Designing a minibinder for a NIPSNAP domain protein

The target is a NIPSNAP domain-containing protein from the Terrabacteria group.

Target sequence: MKIELSRFRVRDGKSEVVDMWMNFLNEYMEDVLLTLDREKMYVETIFREKSDNAEYLYWYSIQGENGINVEDSNSWIDKKHLEYWDECIGKNYHVDMSMQVSMIPHHIAKLMTDNTKA

Starting binder sequence: NPNSNLPSAQFRLLMRYLRRLAAAAEGEDSEEAMRAIEAEGAKWVRRLGGNDVDVEEIKRRVRELFQ

A model of the two together, with the target as the first chain:
């Protein structure tokens, strides 16, 4: 299991486009969830922070190692997700945070690792 | 990879897209489909600010999809 947290900087003037981006992901959540199953992405959560002179997105994920094939997926959603990223996120800036402790109850962690079977 | 310029989350999103393209190409000429998807991946790597290391890694991952 791989647990990551990274901070990205929103480009100046793109806050409203980030609003559209987050609304897009929420609107197409069913398709997003199908994609996550293929990659064994158990959790992917985006946090947003706006301060006096900068705006950030925090990308939190918990990923397993074994994927399953899911053939019914829609590539236009992933492409649009990439297009929003390209428009909204400053290039050559990110901070990868060092994970120290992950406290996941045993029965929840087991569901993440055992949930690969039909 | 310490020589990569693409963040891990961004690389994963790109691979999600490319895997869907590969799935949609099922039943086509595998060599032609693979090369087209490699080209699409390389194009996106450069658009997103990736470097030659990122391009080679994308091509390797795409070739794995067709094995």
């Amino acid at each position: 299991m791989k647990i990551e947290l990274s901070r990205f900087r929103v480009r100046d003037g793109k806050s409203e486009v980030v609003d559209m981006w987050m609304n897009f992901l929420n609107e197409y959540m069913e398709d997003v969830l199908l994609t996550l199953d293929r990659e064994k992405m158990y959790v992917e959560t985006i946090f947003r922070e706006k301060s006096d002179n900068a705006e950030y997105l925090y990308w939190y994920s918990i990923q397993g190692e074994n994927g399953i094939n899911v053939e019914d997926s829609n590539s236009w959603i992933d492409k649009k997700h990439l297009e929003y990223w390209d428009e909204c996120i400053g290039k050559n800036y990110h901070v990868d945070m060092s994970m120290q402790v992950s406290m996941i109850p045993h029965h929840i962690a087991k569901l993440m690792t055992d949930n690969t079977k039909a | 990879n310490p020589n990569s310029n693409l963040p891990s989350a961004q690389f994963r999103l790109l691979m999600r897209y490319l895997r869907r393209l590969a799935a949609a190409a099922e039943g086509e000429d595998s060599e032609e489909a693979m090369r087209a998807i490699e080209a699409e991946g390389a194009k996106w790597v450069r658009r997103l600010g990736g470097n030659d290391v990122d391009v080679e890694e994308i091509k390797r991952r795409v070739r794995e999809l067709f094995q």

Every structure and change in binding described here is a computed prediction, not a measurement.

1. Problem: What does Pro7→Ser do in the loop before the binder's first helix? Solution: It is predicted to leave binding about the same. Serine rests against target Phe8 and His94 just as proline does, so the ring seems dispensable here. The starting design remains the baseline.

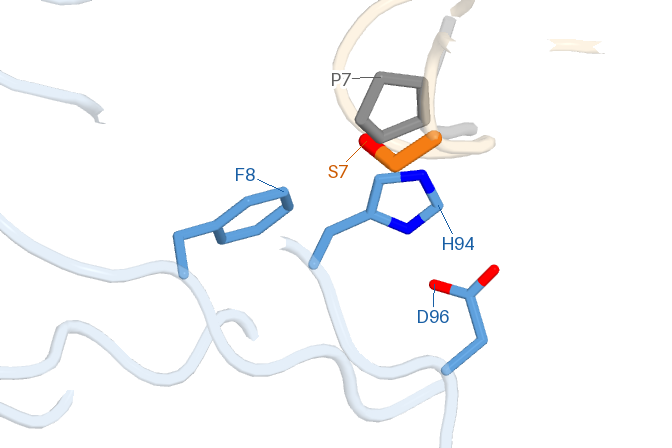
Pro7→Ser is shown with the old side chain gray, the new one orange, and target Phe8, His94 and Asp96 blue. Here and below, any dashes link polar atoms that lie close in one sampled model; the description keeps to bonds found in a majority of the models.

2. Problem: How does the binder fare with Arg12→Ser in its first helix and Trp44→Arg in its second? Solution: Predicted binding diminishes sharply, and the mutant cannot be reliably placed. In the baseline, Arg12 forms a salt bridge with target Glu4, touches Met41 and hydrogen-bonds to Ser61, while binder Trp44 covers target Lys79, Leu82 and Glu83. Losing either set of contacts could be responsible.

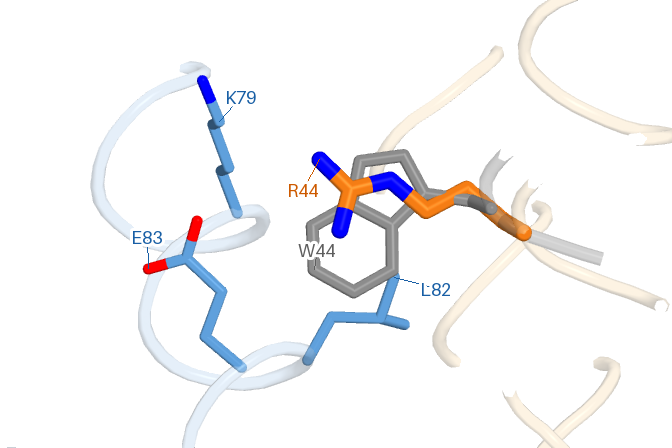
Trp44→Arg is shown with target Lys79, Leu82 and Glu83.

3. Problem: What if Pro7→Ser comes with Ala9→Pro, near the start of the binder's first helix? Solution: The pair is predicted to boost binding and becomes the baseline. Pro9 keeps alanine's contacts with target Trp59 and Trp85 and adds Phe8, while binder Ser7 preserves the loop's packing. Since Pro7→Ser alone changes little, Pro9 is the likely contributor, perhaps because its ring fills this aromatic patch better.

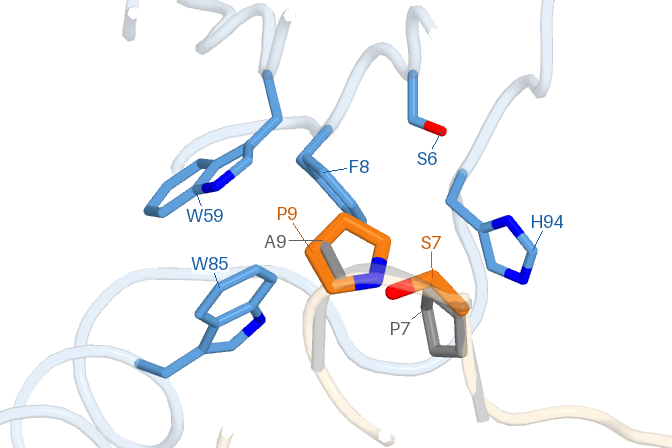
Ala9→Pro and Pro7→Ser appear with target Ser6, Phe8, Trp59, Trp85 and His94.

4. Problem: What follows from Leu6→Gln in the binder's loop and Ala24→Asn in its first helix? Solution: These swaps are predicted to diminish binding greatly. Gln6 loses leucine's faint contact with target His94, and position 24 goes from packing against target Ser73 to grazing Ser75. Binder Asn5 and Ser7 also let go of target His94, suggesting a dislodged loop, though neither swap can be singled out.

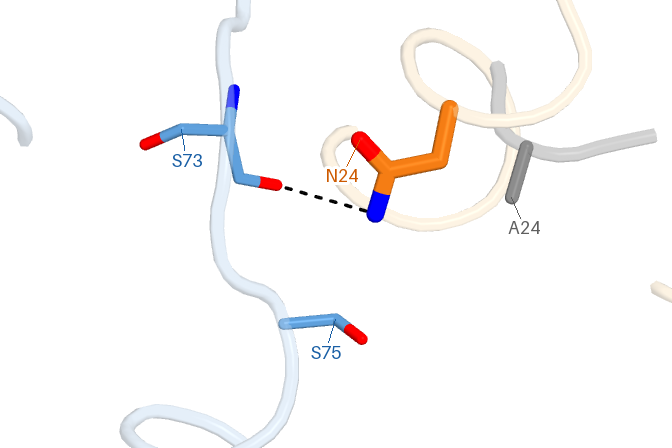
Ala24→Asn appears with target Ser73 and Ser75.

5. Problem: How does Leu13→Tyr, in the binder's first helix, affect binding? Solution: It is predicted to diminish it. Leucine sits against target Asp78, His81 and Leu82; tyrosine instead meets target Trp59, His81 and Trp85 and hydrogen-bonds to Glu44 and Trp59. Binder Arg12 also loses its salt bridge to target Glu4. The new bonds may not repay the disruption caused by a larger side chain.

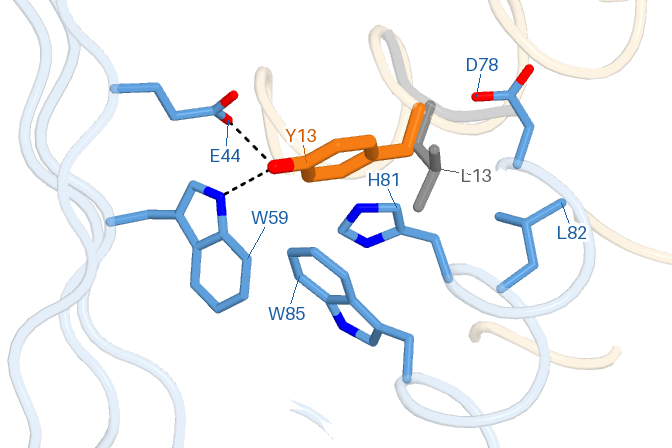
Leu13→Tyr is drawn among target Glu44, Trp59, Asp78, His81, Leu82 and Trp85.

6. Problem: What happens with Ser8→Pro, where the binder's first helix begins? Solution: Predicted binding gets a boost, making this mutant the baseline. A hydrogen bond to target Glu4 gives way to packing against it. Binder Pro9 now reaches target Ser6, and binder Gln10 reaches target Phe8. A compact nonpolar residue may seat this end of the helix better on the target's strands.

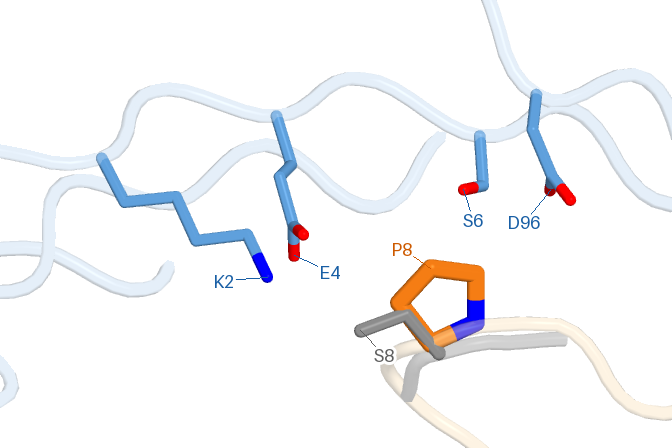
Ser8→Pro is shown with target Lys2, Glu4, Ser6 and Asp96.

7. Problem: What comes of Tyr17→Trp and Arg47→Asp, one in each binder helix? Solution: Binding is predicted to diminish steeply, and no dependable pose emerges. Baseline Tyr17 lies across target Ser75, Asp78, Lys79 and Leu82, while binder Arg47 pairs with target Asp86 and makes a backbone hydrogen bond with Lys91. Aspartate could repel Asp86, or tryptophan could crowd the target helix.

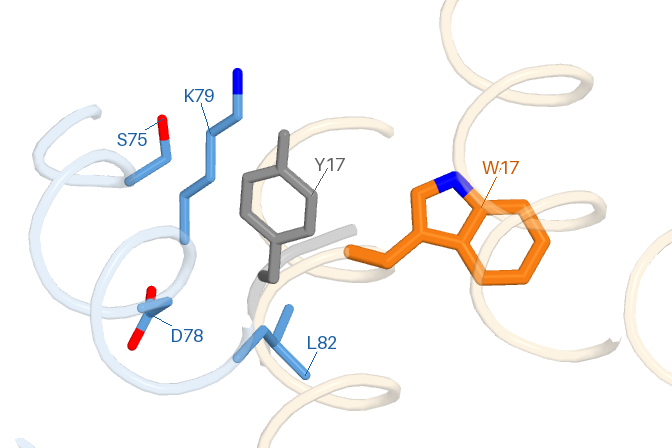
Tyr17→Trp is overlaid on the baseline pose beside target Ser75, Asp78, Lys79 and Leu82.

8. Problem: How about Tyr17→Arg with Arg20→Pro, both in the binder's first helix? Solution: This mutant is predicted to diminish binding severely. Arg17 brings a positive charge close to target Lys79. Binder Pro20 touches only target Ser75, giving up arginine's salt bridges to Asp72 and Asp78 and its hydrogen bond to Thr35. Repulsion, lost pairing and a proline inside a helix may all contribute.

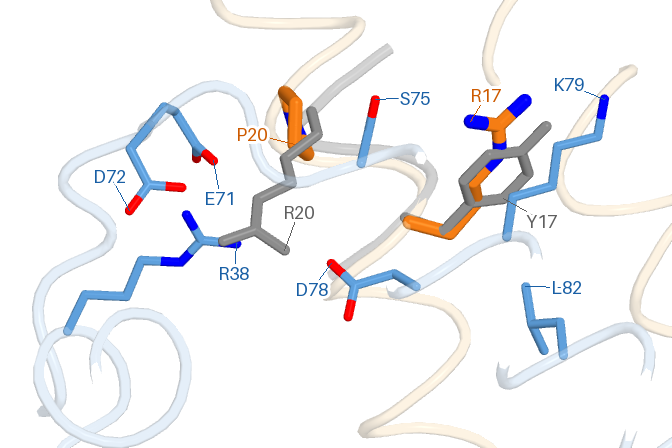
Arg20→Pro and Tyr17→Arg appear with target residues including Asp72, Ser75, Asp78, Lys79 and Leu82.

9. Problem: What do Pro8→Ser and Pro9→Gln do to the binder's first helical turn? Solution: Together they diminish predicted binding. Ser8 recovers its hydrogen bond to target Glu4, and binder Gln9 bonds to target Ser6 while keeping the aromatic contacts. However, binder Gln10 parts from target Phe8, and binder Leu13 from target Trp85. This patch seems to reward close packing more than added hydrogen bonds.

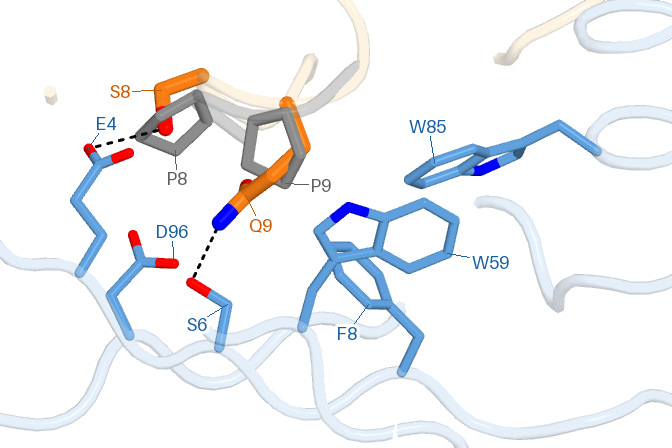
Pro9→Gln and Pro8→Ser are drawn with target Glu4, Ser6, Phe8, Trp59, Trp85 and Asp96.

10. Problem: What is the effect of Glu32→Val and Glu38→Met in the binder's second helix? Solution: They are predicted to boost binding, and both enter the baseline. Neither position touches the target steadily, before or after. Elsewhere, binder Ser7 gains hydrogen bonds to target Ser6 and Asp96, binder Ala23 meets target Ser73, and binder Asn5 loses a backbone bond with target His94. The contacts offer no direct explanation.

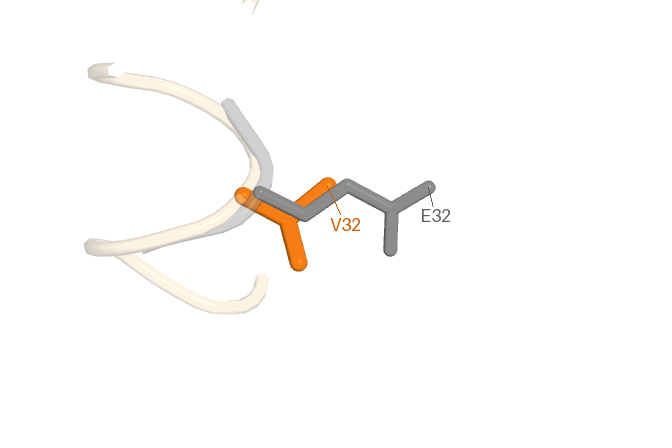
Glu32→Val is shown with no target residue near enough to draw.

11. Problem: What if the binder takes Pro8→Ala along with the reversal Val32→Glu? Solution: Predicted binding holds roughly steady, and the baseline stays. Alanine only brushes target Glu4, where proline packs, and position 32 remains off the interface. Binder Ser7 loses its bonds to target Ser6 and Asp96, which suggests that those bonds, like Pro8's ring and Val32, are not essential.

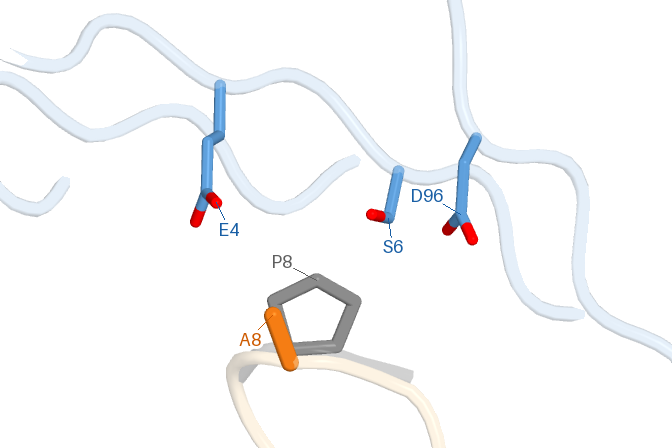
Pro8→Ala appears with target Glu4, Ser6 and Asp96.

12. Problem: How does Arg47→Lys play out in the binder's second helix? Solution: Little change in binding is predicted, so the baseline keeps arginine. Lysine reproduces the packing and salt bridge with target Asp86 and the backbone hydrogen bond with Lys91. Either long, positive side chain apparently serves.

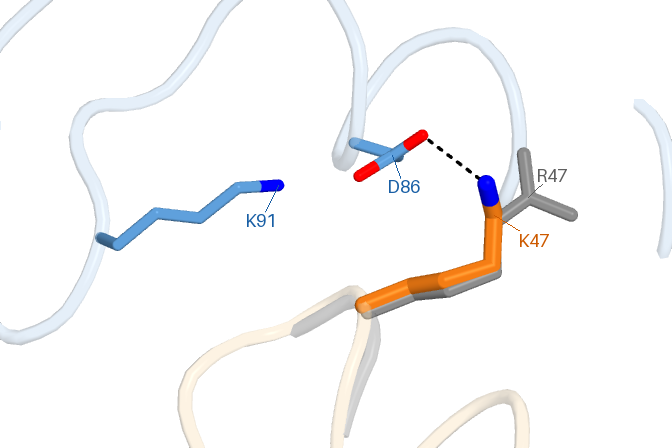
Arg47→Lys is shown beside target Asp86 and Lys91.

13. Problem: What results from Asn5→His in the binder's loop and Trp44→Pro in its second helix? Solution: The pair is predicted to diminish binding drastically, leaving the pose uncertain. Baseline Asn5 only skims target Asn92 and His94, whereas binder Trp44 rests on target Leu82 and Glu83. Proline removes that broad surface and may distort the helix, although its effect is not isolated.

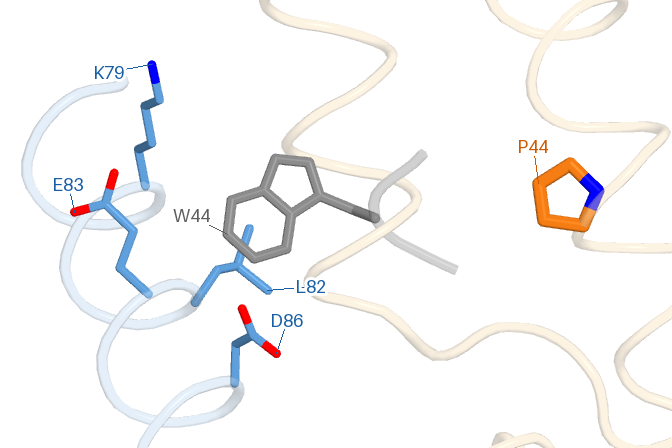
Trp44→Pro is overlaid on the baseline pose beside target Lys79, Leu82, Glu83 and Asp86.

14. Problem: What does Leu48→Met do in the binder's second helix? Solution: The swap diminishes predicted binding. Leucine touches target Trp85, whereas methionine moves to Leu82, and binder Arg16 loses its salt bridge to target Asp78. Branched leucine may fit this spot better than a flexible chain.

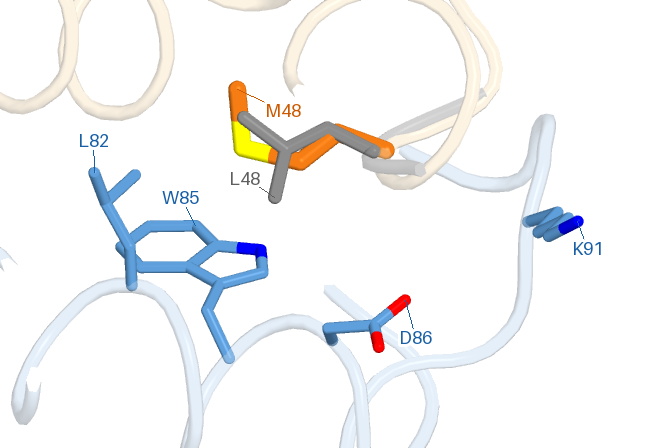
Leu48→Met appears with target Leu82, Trp85, Asp86 and Lys91.

15. Problem: How does the binder respond to Leu14→Trp and Leu21→His in its first helix? Solution: Predicted binding is greatly diminished, with no trustworthy placement on the target. Baseline Leu14 contacts target Leu82, and binder Leu21 scarcely reaches target Ser75. The rings might disturb the interface or the binder's own fold, but the cause is unresolved.

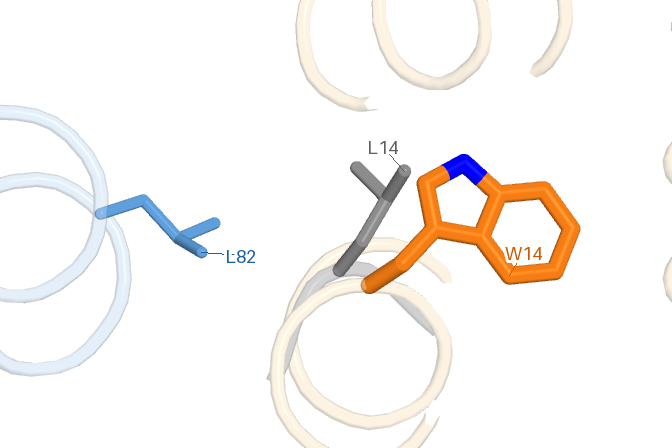
Leu14→Trp is drawn next to target Leu82.

16. Problem: How does Arg12→Lys play out in the binder's first helix? Solution: It is predicted to diminish binding sharply. Lysine keeps the salt bridge to target Glu4 but trades packing against Met41 for a hydrogen bond to Gln63, and binder Leu13 loses touch with target Asp78. Charge alone seems insufficient here; arginine's flat guanidinium group may supply the fit.

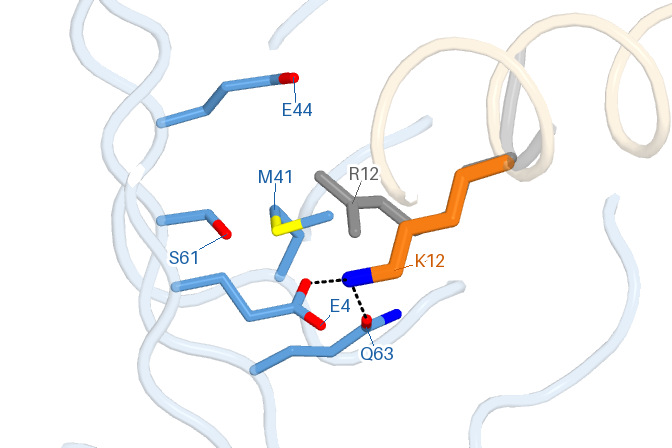
Arg12→Lys is shown among target Glu4, Met41, Glu44, Ser61 and Gln63.

The best design overall is mutant 10, which carries Pro7→Ser, Ser8→Pro, Ala9→Pro, Glu32→Val and Glu38→Met. It is predicted to bind far better than the start, with a confidently modelled interface.

Final binder sequence: NPNSNLSPPQFRLLMRYLRRLAAAAEGEDSEVAMRAIMAEGAKWVRRLGGNDVDVEEIKRRVRELFQ

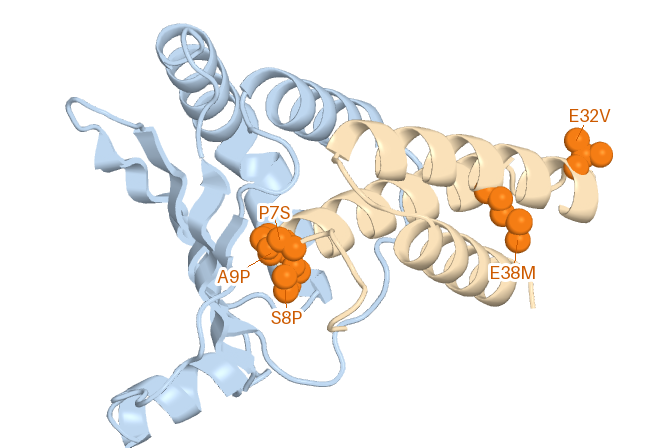
The final complex has the target in pale blue, the binder in pale orange, and side chains that differ from the start as orange spheres.

Against this target, the predictions favor compact nonpolar residues where the binder's first helix begins: proline or perhaps alanine at 8, and proline at 9 against target Phe8, Trp59 and Trp85. Binder Leu13, Leu14, Tyr17, Trp44 and Leu48 cover the hydrophobic surface around target Leu82 and Trp85.

Positive side chains meet the surrounding acids. Binder position 12 prefers arginine to lysine beside target Glu4, whereas 47 accepts either beside target Asp86. Binder Arg16, Arg19 and Arg20 together engage target Glu39, Asp72 and Asp78.

The predictions disfavor tyrosine at binder position 13 and methionine at 48. Paired swaps also warn, less conclusively, against prolines within the helices, charges that match their target neighbors, and bulky rings at 14 and 21.